Student: What is the target?

Tutor: A carboxypeptidase regulatory-like domain-containing protein from Gimesia, possibly just one domain of it. The site combines strands, rich in glycine and alanine, with neighbouring loops.

Student: The target sequence is: MTDWYHRRFGNRLLSELCLLMTACCLSSCSSQEAGPTLVPVSGMVRVNGEPLPKVGISFRPDAEQGNTAPYQPGGAADDTGKYELIAAAKNGAPPGWYKVVVFPYTPPPGSGAPKVKLPTFDKKYSDPATTELRIEVKADAPPGAYDLELK

The starting design, a 91-residue minibinder, is: GEEEEEYDKYYELGGIDVNELFPGLKDDKLRKEANQRVLELFEKVPKKNLAKAKKIVIEAAEQAKKEMKNGSSEEAVNEFIGFLKIALQQL

This is the structural model for those sequences.
Amino acid sequence: MTDWYHRRFGNRLLSELCLLMTACCLSSCSSQEAGPTLVPVSGMVRVNGEPLPKVGISFRPDAEQGNTAPYQPGGAADDTGKYELIAAAKNGAPPGWYKVVVFPYTPPPGSGAPKVKLPTFDKKYSDPATTELRIEVKADAPPGAYDLELK
Amino acid sequence: GEEEEEYDKYYELGGIDVNELFPGLKDDKLRKEANQRVLELFEKVPKKNLAKAKKIVIEAAEQAKKEMKNGSSEEAVNEFIGFLKIALQQL
Repeated sequence: MTDWYHRRFGNRLLSELCLLMTACCLSSCSSQEAGPTLVPVSGMVRVNGEPLPKVGISFRPDAEQGNTAPYQPGGAADDTGKYELIAAAKNGAPPGWYKVVVFPYTPPPGSGAPKVKLPTFDKKYSDPATTELRIEVKADAPPGAYDLELK
Repeated sequence: GEEEEEYDKYYELGGIDVNELFPGLKDDKLRKEANQRVLELFEKVPKKNLAKAKKIVIEAAEQAKKEMKNGSSEEAVNEFIGFLKIALQQL
């Protein structure tokens, strides 16, 4: 009985010591370089005032307006036309001016969504050379600042 | 350690390594962050739907690569996460 009791306690103590050593390693590895600050970006996509669901969105840094951010933010509009940006696999985008590109996207077949027609909008919005959409990403933007209005 | 434990949890939750989805992705920071985002999205998926979610991951990655074929690997990964988020909301 005593031998069985000591073995259980000994094993648990060794396990706890391993956990403590792991914690020490974490504190010494916290010097990772942080990327640029990301501002949360969300908005609505519309065409002629109507929601434009199920489109992909790409923000292209506008170098002519001084945006040299190393990221290419992107996202997708849901069934209501709402989108959120992702940059470097994180939510948000670096501050600065962007040219905005919108492109059709087909829901994956495994999602169970009914097959729908591809959304229709002027092809000028799908090309960074012709898109008229411009957005400045900045902290504390007012509601609706990132809404995309396609004609 | 903690990195190894997170990696095991990712595979148990239905994980597909982002390197398998995006061959030639050399940015280790981007790969790790993307795997973390996929793990977070899968945590919201009911267990009964994990097989369906795995199919959606593959399909979302293929669509992102198609749409971003002239873009950077980071661009394709960002769109992949965006597509995946929308597709998994419907499960």

How do they meet?

Tutor: Binder helix 4 lies along the strands and loops, helix 3 reaches a proline-rich loop, and helix 2 sits beside target A88–K90. Every structure and binding effect here is computed, not measured.

Student: Changes always refer to the binder. In the first trial, how is binding affected by E67L/E79S?

Tutor: Very negatively, by prediction. In helix 3, L67 keeps the contact with target F103. In helix 4, E79 touches target G74 and F103 and hydrogen-bonds to the G75 backbone, whereas S79 bonds to the I57 backbone instead. The binder shifts, and its M68 leaves target F103. Serine may be too short, but neither change is isolated.

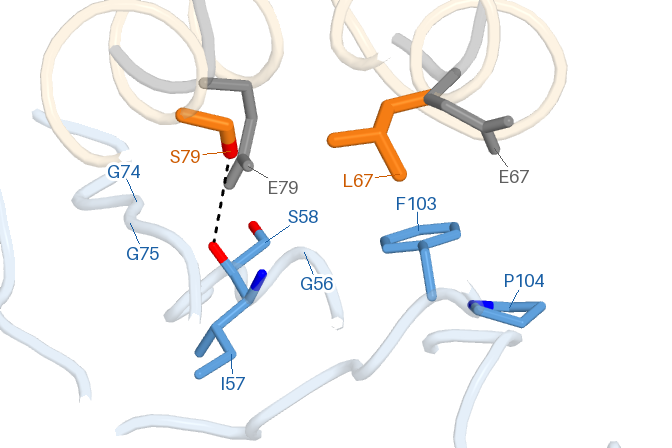
E67L/E79S near target I57, G75 and F103, with old side chains gray, new ones orange and target residues blue. Dashes in these pictures mark polar contacts in a single prediction; some don't hold up in repeat predictions, and the text doesn't count them.

Student: Would you expect Q90K to destabilise the complex?

Tutor: No, predicted stability stays about the same. Near the end of helix 4, a hydrogen bond to target D79 becomes a salt bridge. Water may weaken the extra attraction. The starting design remains the incumbent, the best so far.

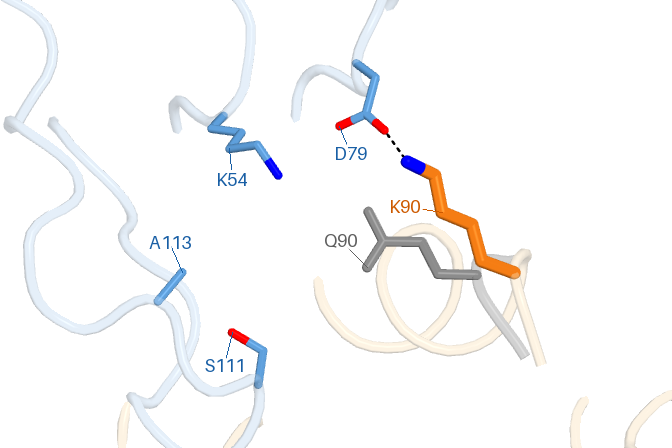
Q90K with target K54 and D79.

Student: Is E2S/Q63K bad news for binding?

Tutor: Yes, predicted binding suffers. Position 2, in helix 1, has no lasting target contact either way. Q63, in helix 3, rests against target Y105, while lysine only grazes Y105 and T106. Binder E79 also loses target F103. That suggests Q63K is responsible, though the pairing leaves it uncertain.

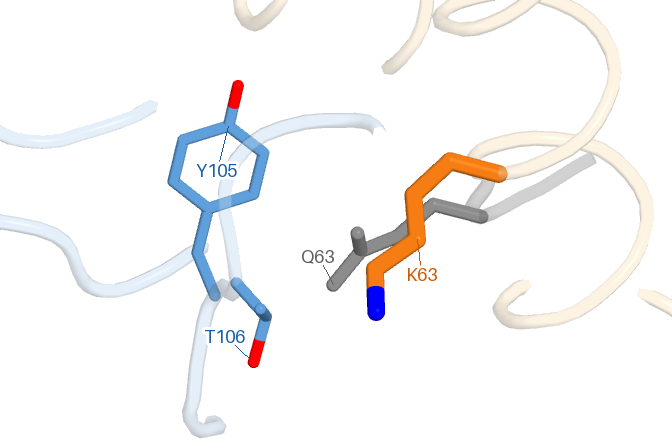
Q63K beside target Y105 and T106.

Student: Is E74K worth synthesizing if I want tighter binding?

Tutor: No, it is predicted to bind far worse, with no reliable placement on the target. E74, in helix 4, touches target Y71 and A88 and hydrogen-bonds to the backbone of Q72 and A88. Glutamate can accept bonds from backbone NH groups and lysine cannot, which may explain the loss.

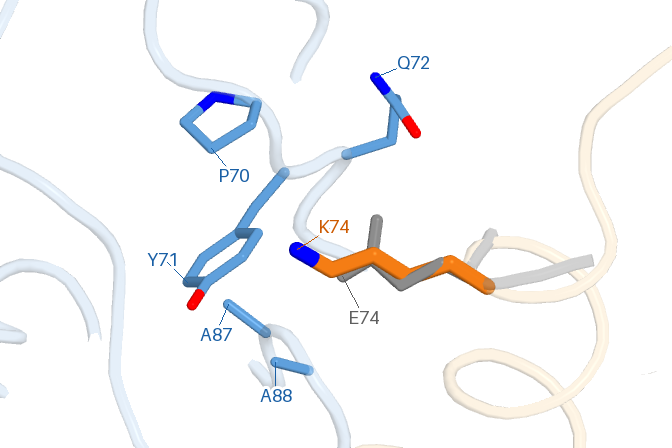
E74K laid onto the earlier design's pose, near target Y71, Q72 and A88.

Student: Tighter or looser after R37E/E67L?

Tutor: Much looser, the prediction says, and the binding arrangement becomes uncertain. R37, in helix 2, only brushes target A89 and K90, and E67 touches target F103. Those contacts don't explain such a drop. E67L has now appeared in two poor variants, but never alone.

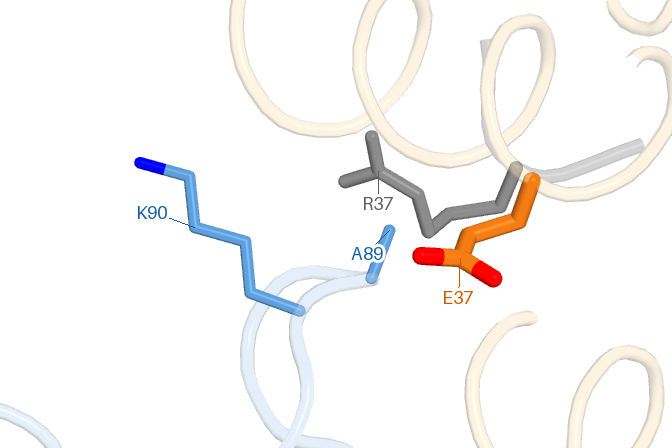
R37E laid onto the earlier design's pose, beside target A89 and K90.

Student: What does E33L do to binding?

Tutor: It sharply lowers predicted binding, leaving no dependable pose. Binder E33, in helix 2, lies against target A89 and K90. Leucine removes a negative charge beside that lysine, so this spot may favor an acid.

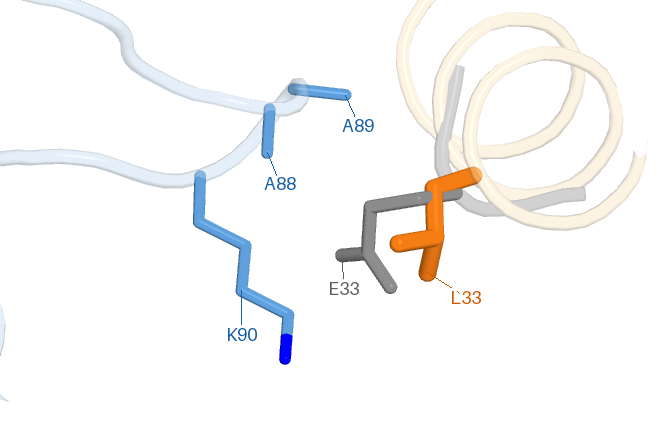
E33L near target A88, A89 and K90.

Student: Would R37L/E74A destabilise the complex?

Tutor: Yes, severely, in the prediction, and the binder has no settled position. R37 has only glancing contacts to lose, whereas alanine cannot make E74's bonds to the backbone of target Q72 and A88. That fits E74K, although R37L may contribute.

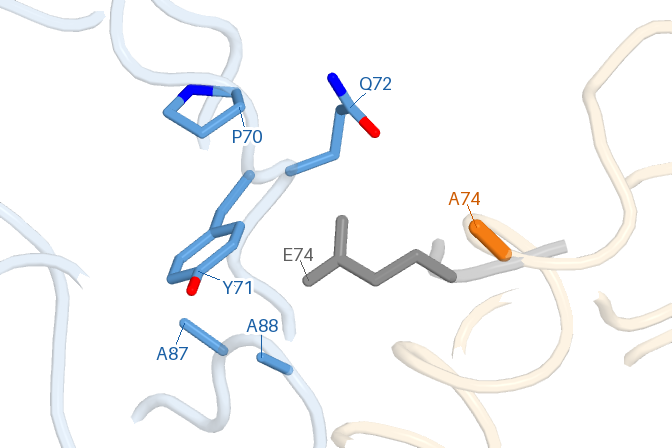
E74A laid onto the earlier design's pose, near target Y71, Q72 and A88.

Student: Frankly, is R37P bad news?

Tutor: Yes, predicted binding falls steeply, and no convincing complex emerges. Arginine's slight contact with target A89 and K90 hardly accounts for it. Proline lacks the backbone NH a helix needs, so it may distort helix 2.

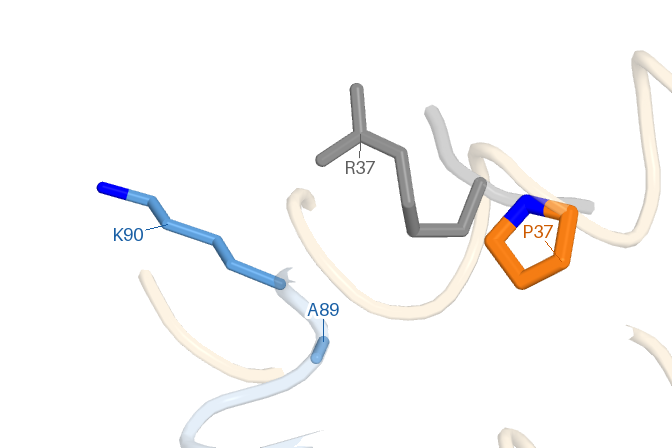
R37P laid onto the earlier design's pose, beside target A89 and K90.

Student: Is L30Y/E33M worth making for tighter binding?

Tutor: No, expect far weaker binding, with the pose unresolved. In helix 2, L30 nestles against target A88 and A89, where tyrosine may be too bulky. Methionine, like leucine earlier, removes the acid beside target K90. Either could be responsible.

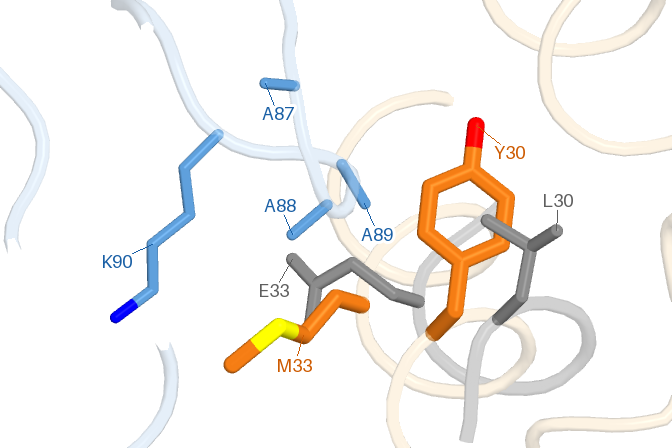
L30Y/E33M by target A88, A89 and K90.

Student: Tighter or looser after I86V?

Tutor: Tighter, as modelled, so it becomes the incumbent. Binder I86, in helix 4, touches target A76, A77 and D78, and valine retains A76 and D78. No new contact explains the gain, but a smaller hydrophobic side chain may sit more comfortably against this strand.

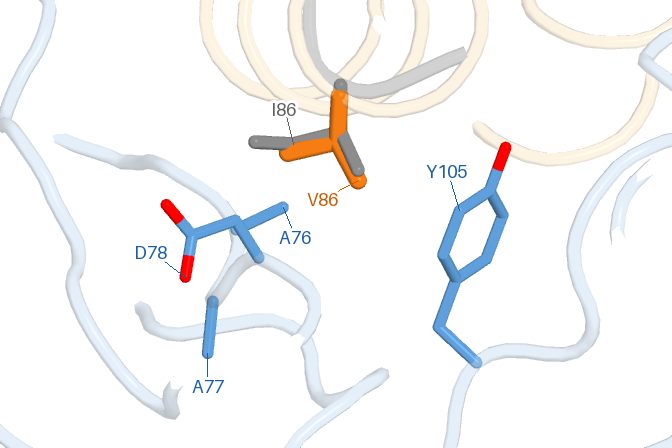
I86V against target A76, A77 and D78.

Student: How is the incumbent's binding affected by E33D?

Tutor: Negatively, by prediction, even though glutamate's contact with target K90 becomes a salt bridge. Binder R37 leaves target A89 and hydrogen-bonds to N91, while binder V86 picks up target A77. The drop is milder than with leucine, suggesting that both charge and glutamate's length matter.

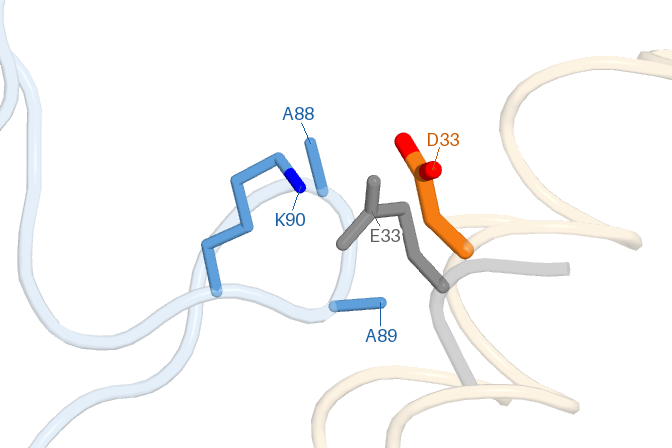
E33D near target A89 and K90.

Student: Would you expect F83L to destabilise the complex?

Tutor: Yes, greatly, and the predicted pose becomes unreliable. F83, in helix 4, fits against target A76, F103 and Y105. Leucine is hydrophobic too, but probably cannot replace a broad, flat ring among those aromatic neighbours.

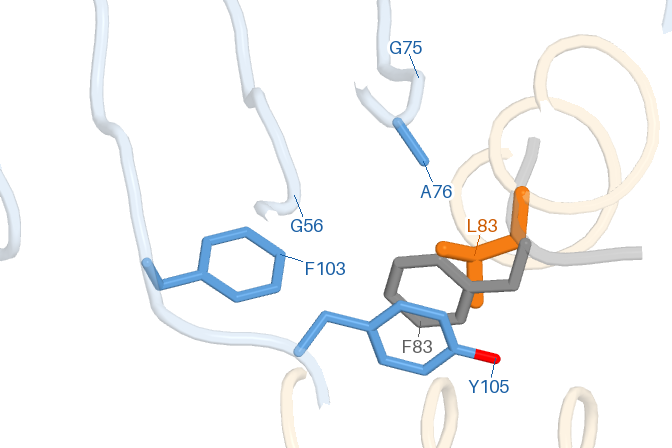
F83L laid onto the earlier design's pose, near target A76, F103 and Y105.

Student: Is I56L bad news for binding?

Tutor: Yes, modelled binding weakens. Binder I56, in helix 3, touches target G110 and S111, while leucine holds no consistent contact. Binder R37 again trades target A89 for N91. The two side chains are the same size, so branching may matter.

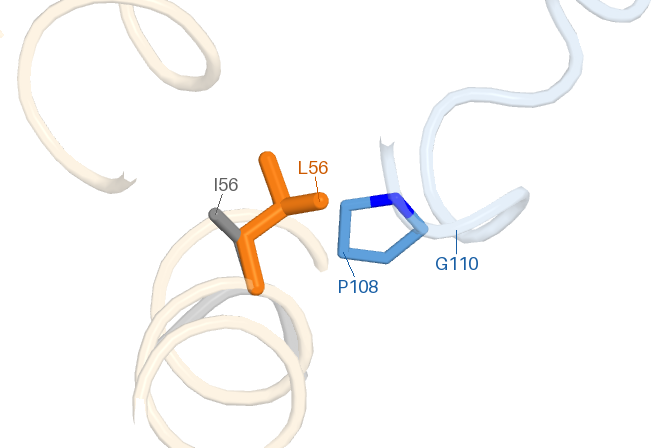
I56L, with the old binder laid onto the new pose, near target P108 and G110.

Student: Is E79Q worth synthesizing for tighter binding?

Tutor: Yes, predicted binding improves, and it joins I86V in the incumbent. Glutamine keeps the hydrogen bond to target G75's backbone and the F103 contact, though not G74. Binder K85 gains a hydrogen bond to target N91. A neutral amide is probably easier to bury than an acid, and it preserves the reach that serine lacks.

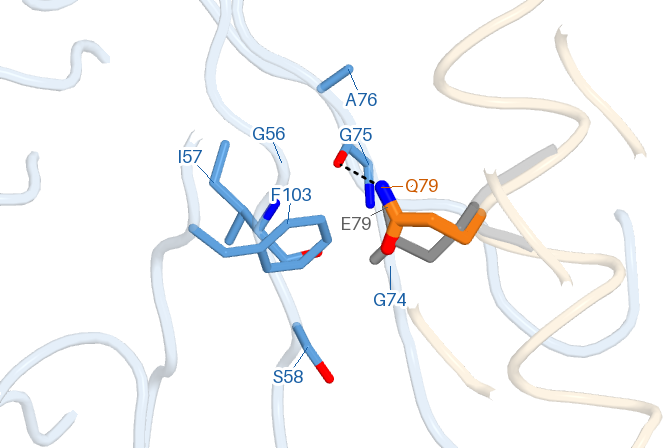
E79Q near target G74, G75 and F103.

Student: Tighter or looser after R37M/G82A?

Tutor: Tighter, by prediction, and both changes are kept. In the incumbent, R37 touches target A89 and hydrogen-bonds to its backbone, whereas methionine leans on target K90. In helix 4, G82 only skims target G75, A76 and I86, while alanine settles against G75. Binder E75 loses its hydrogen bond to target S58. Methionine may ease charge repulsion, and alanine may fill a gap and steady the helix, but neither can take the credit alone.

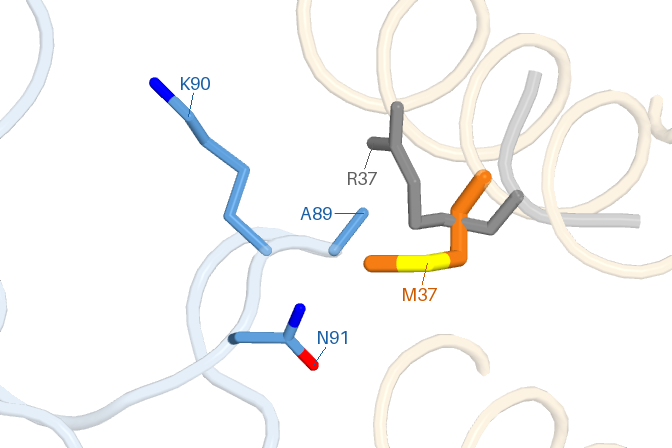
R37M beside target A89, K90 and N91.

Student: Which design is best overall?

Tutor: The one carrying R37M/E79Q/G82A/I86V. It is predicted to bind far better than the start, with a confidently modelled interface.

Its sequence is: GEEEEEYDKYYELGGIDVNELFPGLKDDKLRKEANQMVLELFEKVPKKNLAKAKKIVIEAAEQAKKEMKNGSSEEAVNQFIAFLKVALQQL

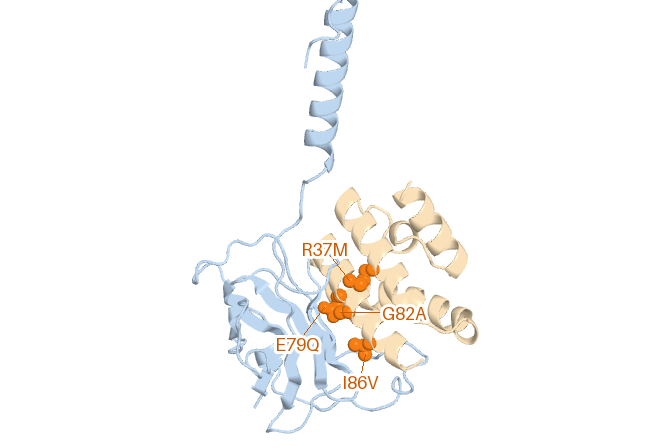
The final complex, with target pale blue, binder pale orange and side chains that differ from the start as orange spheres.

Student: So what does this target want from a binder?

Tutor: The predictions favor a helix 4 that hydrogen-bonds to the target's backbone and fits closely against its strands. On the binder, that means glutamate at 74, neutral glutamine at 79, an aromatic ring at 83 and compact valine at 86. Binder N78 also bonds to the backbone of target Q72, I86, A88 and A89, though no trial varies it.

In the supporting helices, they favor glutamate at 33 and isoleucine at 56. Methionine at 37 and alanine at 82 are supported only as a pair, while position 90 accepts glutamine or lysine. Keeping binder L30, Q63 and E67 is prudent, although their changes are never tested alone.

The predictions argue against proline in helix 2, removing the acid at 33 or 74, and losing the ring at 83. They also give no reason to chase salt bridges, since neither new one improves modelled binding.